User: My target is YncA, a bacterial L-amino acid N-acyltransferase, and I have a 72-residue minibinder.

Target: MSDPGPDIRPAAPADLPQVARIVAKAYGRYVALNGLVPGPMRDDYAARQAAGQLWVLDDGTVRGILVLVEGDGHLLLDNVAIDPGAQGKGYGRMLLDFAENRARQTGLPAMRLYTQEIMVENIAIYAARGYAETHRATELGLRRVYMEKRL

Starting binder: MKTIEEEFEELYEFIEEEFDEEDVKELKEEFKEFKKEMDDKEIKELIKLFKNKKLGKAFLKWYLKQMKNYKQ

Structure prediction before any mutation:
């Protein structure tokens, strides 16, 4: 009768193939748009998992990923992605809520992130959640927008 | 305009030229799963990445590495 909803949990090594599949599906279209490979499509997810930085959203199948990196006075939201086939279920919001709650639980007073300029939907989503743009920079040809939210 | 089937044929030719037999077999299995999960527009965009002469081989090598790290 009741559905307990998705579980957001630390990634296990067995999740790594599905993590790579979600990343390829979620970010692949941006390569076609500008010819540049987004950072998430070059990351080492086994290393993220071993460092305790990789989380998955699991509703019976892993549907989303989250990479969180502790910094000095902030938690970096390094990567968040939802399997395109699982859009529209509120999973992105759940991962963003989880990230902010994680920062509070670990005593970090701010969230930070960056996203590419071409990912305009992401910029709007983060702004609506109270993130403010701090600066922009170009790294390896990727034009990035940096944002911060004080908790 | 190319059909999905034509796009996959070109992709298979590309990976058969660029990767060894074991990797080609694994990539073809992964591509079949993508085809089941994605609509035509989405998969066409992904295929363009995979067969890109400058970027596709490097990305697919990265992708296979993620798969193999699990098997370790």
């Amino acid at each position: 009768m009741s559905d307990p909803g998705p579980d957001i949990r630390p990634a296990a090594p067995a999740d790594l193939p599905q993590v790579a599949r979600i990343v390829a599906k979620a970010y692949g279209r941006y390569v076609a748009l500008n010819g540049l490979v987004p950072g998430p499509m070059r990351d080492d997810y086994a290393a993220r998992q071993a460092a305790g930085q990789l989380w998955v959203l699991d509703d019976g199948t892993v549907r989303g990923i989250l990479v969180l990196v502790e910094g000095d006075g902030h938690l970096l939201l390094d990567n968040v992605a939802i399997d395109p086939g699982a859009q529209g279920k509120g999973y992105g919001r759940m991962l963003l809520d989880f990230a902010e709650n994680r920062a509070r639980q670990t005593g970090l007073p701010a969230m930070r992130l960056y996203t590419q300029e071409i990912m305009v939907e992401n910029i709007a989503i983060y702004a609506a959640r109270g993130y403010a743009e701090t600066h922009r920079a170009t790294e390896l040809g990727l034009r990035r927008v940096y944002m911060e939210k004080r908790l | 305009m190319k059909t999905i089937e034509e796009e996959f044929e070109e992709l298979y030719e590309f990976i058969e030229e660029e990767f060894d037999e074991e990797d080609v077999k694994e990539l073809k299995e992964e591509f079949k799963e993508f085809k089941k999960e994605m609509d035509d527009k989405e998969i066409k965009e992904l295929i363009k990445l995979f067969k890109n002469k400058k970027l596709g081989k490097a990305f697919l090598k990265w992708y296979l590495k993620q798969m193999k790290n699990y098997k370790q």

What is the site like?

Expert: It spans target helices and loops, with nonpolar residues such as Ala20, Val31, Val37 and Met41 alongside positively charged Arg21 and Lys25. All structures and binding effects here are computed predictions, not experimental measurements. Mutations are always in the binder, and the residues they touch belong to the target.

User: Phe59 touches Ala24 and Met41, while Gln66 meets Ala20 and hydrogen-bonds to Tyr45's backbone. What do Phe59Leu and Gln66Met do?

Expert: Predicted affinity is lower, so the starting design remains the baseline. Leu59 trades Ala24 for Val37, and Met66 rests against Ala20 and Tyr45 without the hydrogen bond. Either change could be responsible.

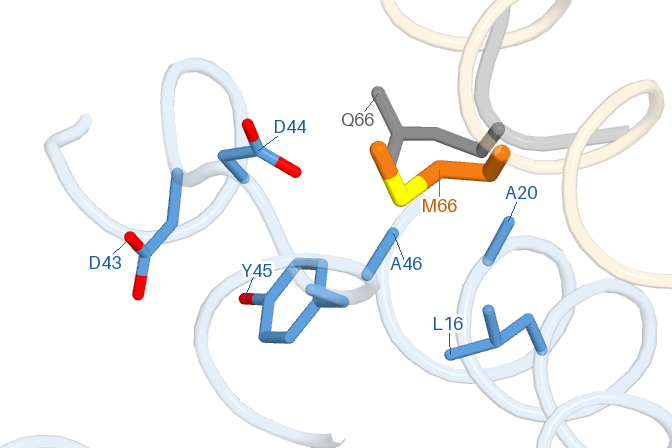
Gln66Met near target Ala20 and Tyr45, with the old side chain gray, the new one orange and target residues blue. These views use one predicted model apiece and draw its polar contacts as dashes; some don't hold up in repeat predictions, and the text doesn't count them.

User: What about Phe59Leu with Phe34Trp, Met38Glu and Leu49Val? Phe34 touches Arg21 and Lys25, Met38 touches Lys25, and Leu49 touches Val31.

Expert: This mutant is more likely to bind, by the model, and becomes the baseline. Glu38 forms salt bridges with Arg21 and Lys25, Trp34 keeps Arg21, Val49 meets Gly28, and Leu59 reaches Val31, Val37 and Met41. Charge pairing plausibly helps, though no mutation is isolated.

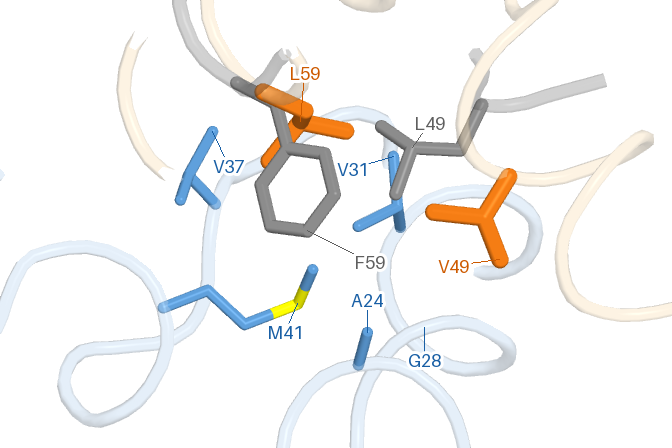
Phe59Leu and Leu49Val with target Ala24, Gly28, Val31, Val37 and Met41.

User: Leu55 covers Val31 and the Gly35–Val37 loop, Leu59 shares those valines, and Tyr63 and Gln66 meet Ala20. How do Leu55Lys, Leu59Met, Tyr63Arg and Gln66Met fare?

Expert: Predicted affinity is far lower, and the model cannot place the binder reliably. Lys55 may bring charge onto a nonpolar patch, and Arg63 may repel target Arg21.

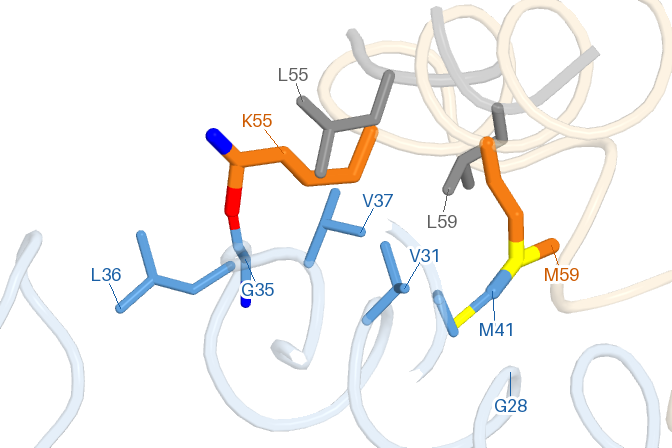
Leu55Lys and Leu59Met with target Val31, Leu36, Val37 and Met41.

User: Glu42 lies against Lys25, near the like-charged Asp83, and Val49 touches Gly28. What about Glu42Arg and Val49Thr?

Expert: By the model, binding is much less likely, and no dependable complex emerges. Arginine could repel target Lys25, while threonine makes a nonpolar contact more polar.

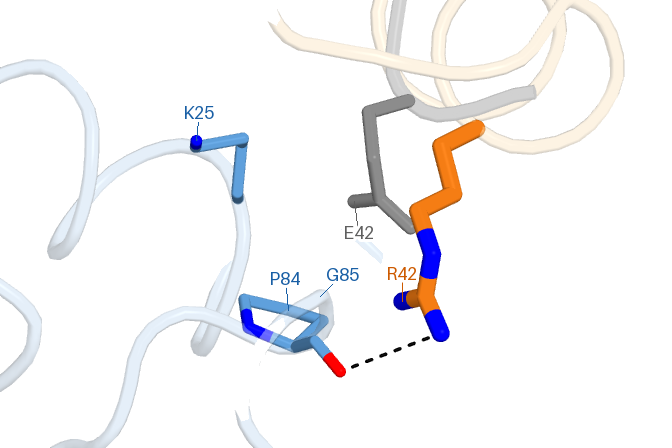
Glu42Arg with target Lys25, Pro84 and Gly85.

User: And Glu42Lys, Leu46Phe, Lys54Glu and Leu55Gln? Glu42 and Leu46 touch Lys25, Lys54 has no lasting contact, and Leu55 covers the loop.

Expert: Predicted affinity is much lower. Lys42 meets Pro84, Phe46 shifts to Ala24 and Gly28, and Glu54 stays unengaged. Gln55 hydrogen-bonds to Gly35's backbone but gives up leucine's nonpolar contacts, a possible cost, as is binder Glu38 losing its salt bridge to Arg21.

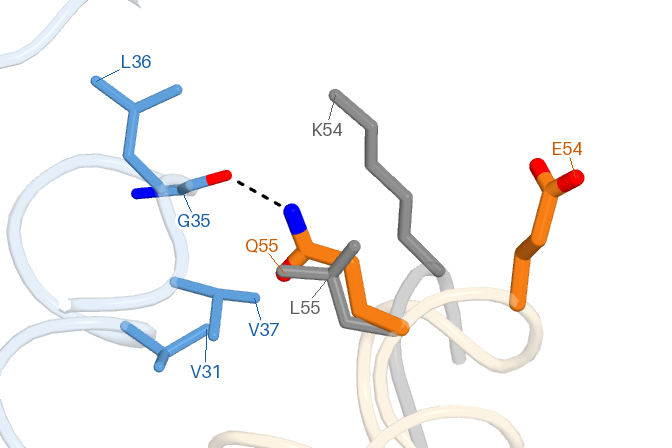
Leu55Gln and Lys54Glu with target Val31, Gly35, Leu36 and Val37.

User: What if Leu55, on that same loop, changes through Leu55Tyr, together with Ala58Gln at a position without steady contact?

Expert: The model makes binding more likely, and both mutations join the baseline. Tyr55 touches Val31 and Gly35, while Gln58 stays unengaged. Binder Glu37 gains a salt bridge to Lys25 as binder Glu38 loses its bridges. A broad ring may suit the exposed glycine, but the contacts don't clearly explain the gain.

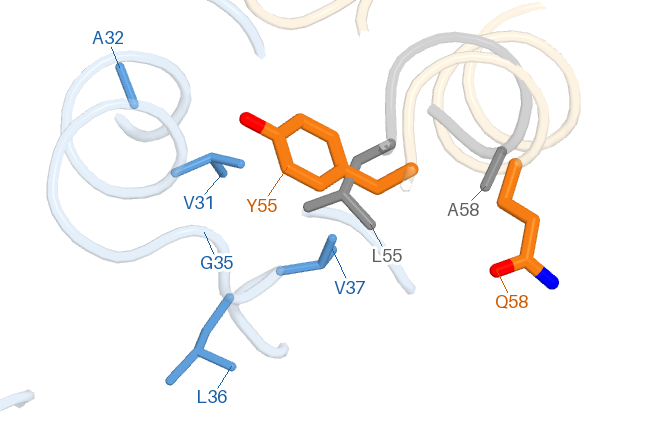
Leu55Tyr and Ala58Gln with target Val31, Gly35, Leu36 and Val37.

User: Now Leu46 touches Ala24 and Lys25, and Tyr55 touches Val31 and Gly35. What do Leu46Tyr and Tyr55Glu give?

Expert: A lower predicted affinity. Tyr46 trades Ala24 for Pro84, and Glu55 sits against Val31 and Val37, probably poor surroundings for a charge.

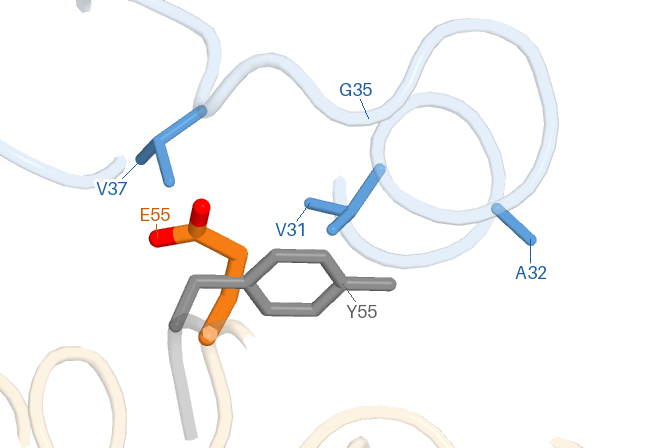
Tyr55Glu with target Val31, Ala32, Gly35 and Val37.

User: Glu33 touches Arg21, Glu37 pairs with Lys25, Glu42 touches Pro84, and Leu46 meets Ala24 and Lys25. How about Glu33Leu, Glu37Leu, Glu42Phe and Leu46His?

Expert: This mutant is less likely to bind, by the model. Leu33 keeps Arg21 and Phe42 touches Lys25 and Pro84, but Leu37 disengages and His46 only grazes the target. Removing so much negative charge near Arg21 and Lys25 may hurt.

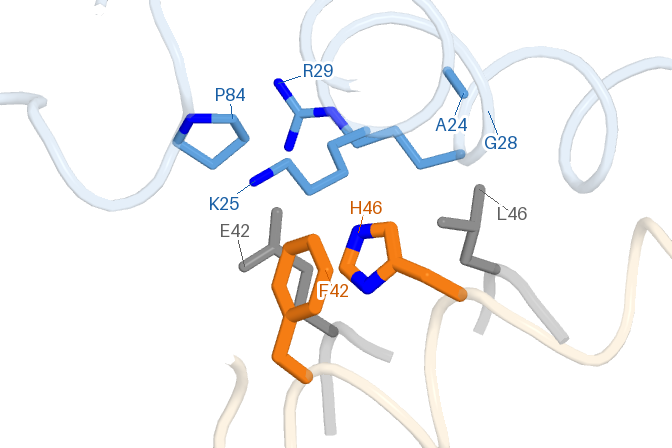
Glu42Phe and Leu46His with target Ala24, Lys25, Arg29 and Pro84.

User: Lys54 brushes Gly35, and Tyr70 rests on Ala14 and Pro17. What happens with Lys54Arg and Tyr70Phe?

Expert: Predicted affinity comes out lower. Arg54 still just brushes Gly35, while Phe70 adds Pro13 and Leu16. Those added contacts don't account for the decline.

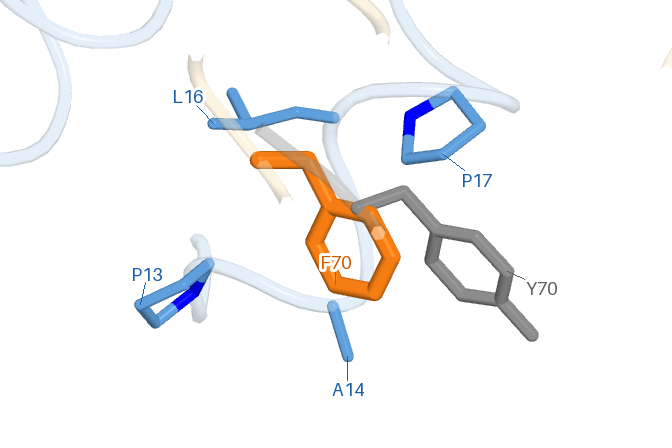
Tyr70Phe with target Pro13, Ala14, Leu16 and Pro17.

User: And Glu42Leu with Leu59Trp? Glu42 touches Pro84, and Leu59 touches Val37 and Met41.

Expert: Binding is far less likely, by the model. Leu42 keeps Pro84 but loses the charge, and Trp59 leaves Val37 for Ala24 and Gly28 while retaining Met41. Tryptophan may be too bulky for leucine's place.

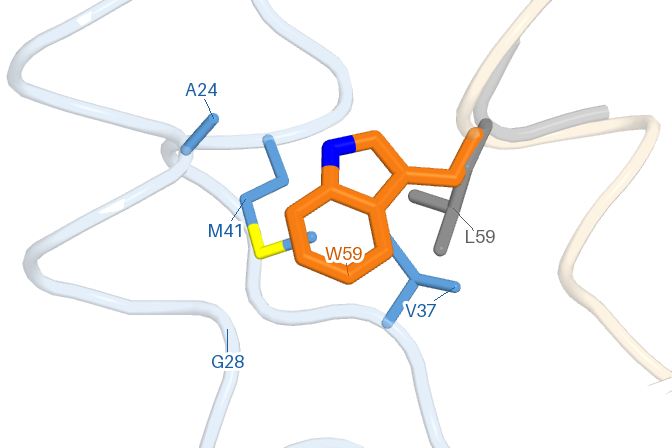
Leu59Trp with target Ala24, Gly28, Val37 and Met41.

User: What about Leu59Phe and Tyr70Phe, replacing the residues on Val37 and Met41 and on Ala14 and Pro17, respectively?

Expert: The predicted affinity is lower than the baseline's. Phe59 adds Val31 and Phe70 adds Pro13, while binder salt bridges shift toward target Arg21. No clear cause stands out, although both mutants carrying Phe70 fall short.

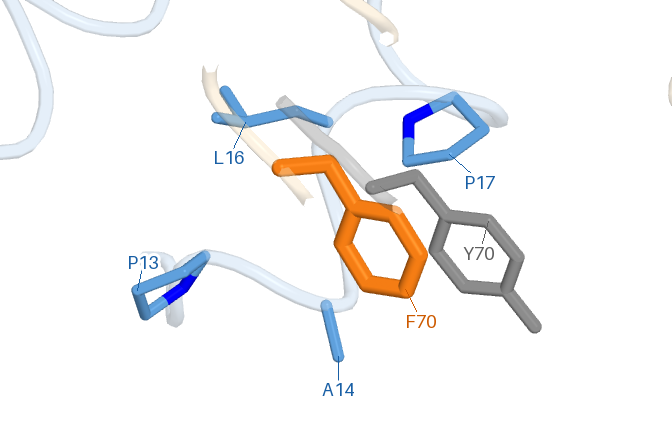
Tyr70Phe beside target Pro13, Ala14, Leu16 and Pro17.

User: Leu46 meets Ala24 and Lys25, and Lys65 forms a salt bridge with Asp44. How do Leu46Ile and Lys65Glu fare?

Expert: The model rates binding less likely. Ile46 keeps only Lys25, and Glu65 loses contact. Turning an attraction to target Asp44 into a possible repulsion is a reasonable explanation.

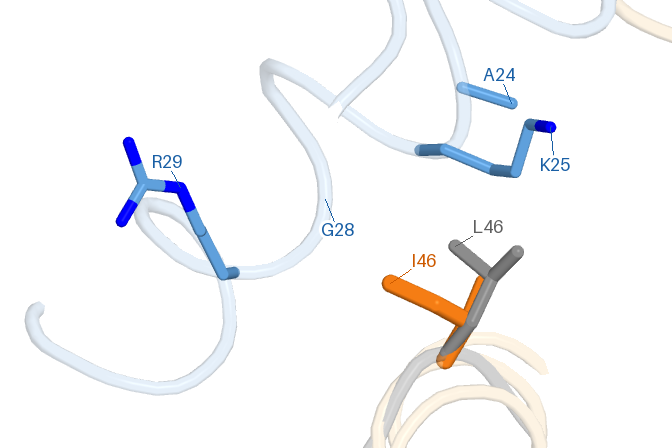
Leu46Ile with target Ala24, Lys25, Gly28 and Arg29.

User: Glu30 pairs with Arg21, Val49 touches Val31, Leu59 touches Val37 and Met41, and Met67 touches Pro17. What do Glu30Tyr, Val49Met, Leu59Val and Met67Asp do?

Expert: Predicted affinity is far lower. Tyr30 exchanges the salt bridge for contact and a backbone hydrogen bond with Pro17. Met49 spreads to Gly28 and Met41, Val59 loses Val37, and Asp67 scarcely reaches Pro17. The lost charge pair and thinner packing at 59 and 67 could all contribute.

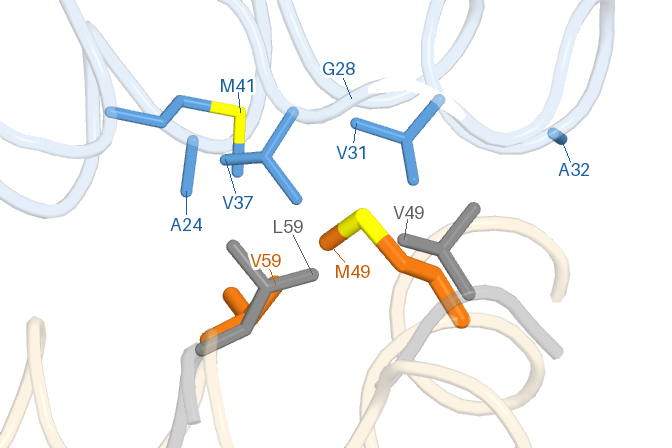
Val49Met and Leu59Val with target Gly28, Val31, Val37 and Met41.

User: And Glu30Asp with Phe50Met? Glu30 both leans on Arg21 and pairs with it, while Phe50 touches Ala24 and Met41.

Expert: By the model, this one is less likely to bind. The shorter Asp30 keeps the salt bridge but not the packing, and Met50 only skims Ala24. Side-chain shape seems to matter as well as charge.

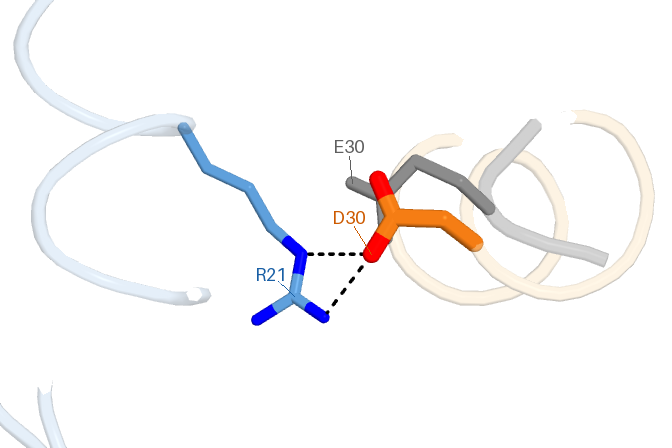
Glu30Asp with target Arg21.

User: Glu26 has no steady partner, Gln66 meets Ala20 and Tyr45's backbone, and Tyr70 touches Ala14 and Pro17. What about Glu26Leu, Gln66Met and Tyr70Ala?

Expert: Predicted affinity is higher, making this the baseline. Leu26 stays unengaged, Ala70 keeps Pro17, and Met66 nestles against Leu16, Ala20 and Tyr45. Met66 also appears in earlier losing mutants, so any benefit seems to depend on context, perhaps the room left by Ala70.

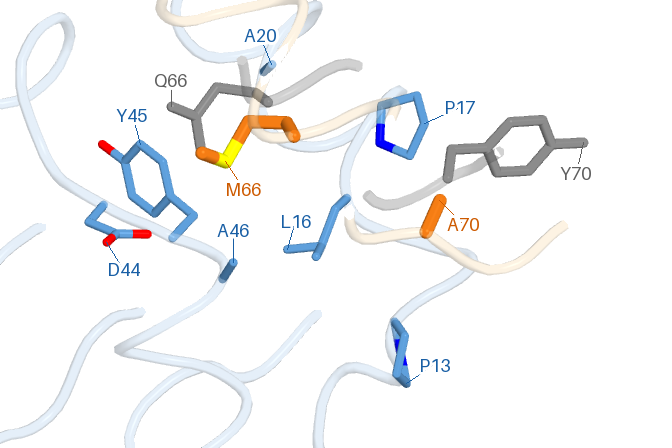
Gln66Met and Tyr70Ala with target Leu16, Pro17, Ala20 and Tyr45.

User: Glu33 now only brushes Arg21, and Asn69 touches Ala46. What do Glu33Lys and Asn69Ala give?

Expert: A mutant more likely to bind, by the model, so both are kept. Lys33 still only brushes Arg21, and Ala69 lightly touches Pro13, Leu16 and Ala46. These faint contacts don't explain the gain, though alanine may steady the binder's helix.

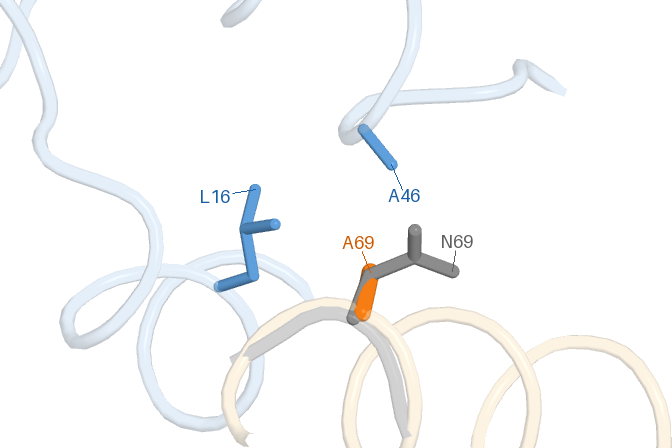
Asn69Ala with target Leu16 and Ala46.

User: Glu38 now forms salt bridges with Arg21 and Lys25, and Leu46 touches both. How do Glu38Lys and Leu46Phe fare?

Expert: Predicted affinity is much lower. Lys38 loses contact, Phe46 keeps only Lys25, and binder Tyr55 lets go of Gly35. Reversing the charge opposite the target's positive residues is a likely cause, though phenylalanine may contribute.

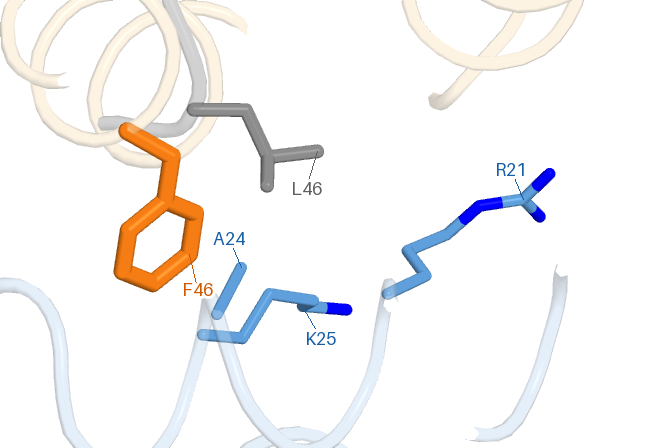
Leu46Phe with target Arg21, Ala24 and Lys25.

User: Which design is best overall, and what does this target want?

Expert: The best is the baseline reached with Glu33Lys and Asn69Ala. By the model it is far more likely to bind than the start, and its interface is confidently predicted. It also carries Glu26Leu, Phe34Trp, Met38Glu, Leu49Val, Leu55Tyr, Ala58Gln, Phe59Leu, Gln66Met and Tyr70Ala.

Final binder: MKTIEEEFEELYEFIEEEFDEEDVKLLKEEFKKWKKEEDDKEIKELIKVFKNKKYGKQLLKWYLKMMKAAKQ

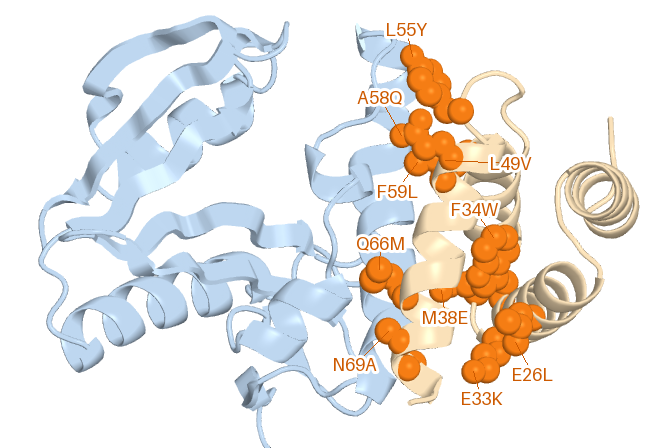
The final complex, with the target pale blue, the binder pale orange and side chains that differ from the start as orange spheres.

Mutations always come in groups here, so single-position preferences are inferences. The predictions favor binder glutamates at 30, 37, 38 and 42 facing target Arg21 and Lys25, and binder Lys65 opposite target Asp44.

They also favor nonpolar or aromatic binder side chains across the site: Leu46 by target Lys25, Val49 and Phe50 over Gly28 and Ala24, and Tyr55 and Leu59 on the Val31, Val37 and Met41 patch. Binder Trp62, never varied, spans target Ala20, Met41 and Tyr45 and hydrogen-bonds to the backbone. Nearby, binder Tyr63, Met66 and Met67 cover target Leu16, Pro17 and Ala20, with small alanines at binder positions 69 and 70.

In the binder, the predictions argue against positive charge at 38 or 42, negative charge at 65, lysine, glutamine or glutamate at 55, and replacing the leucines at 46 and 59.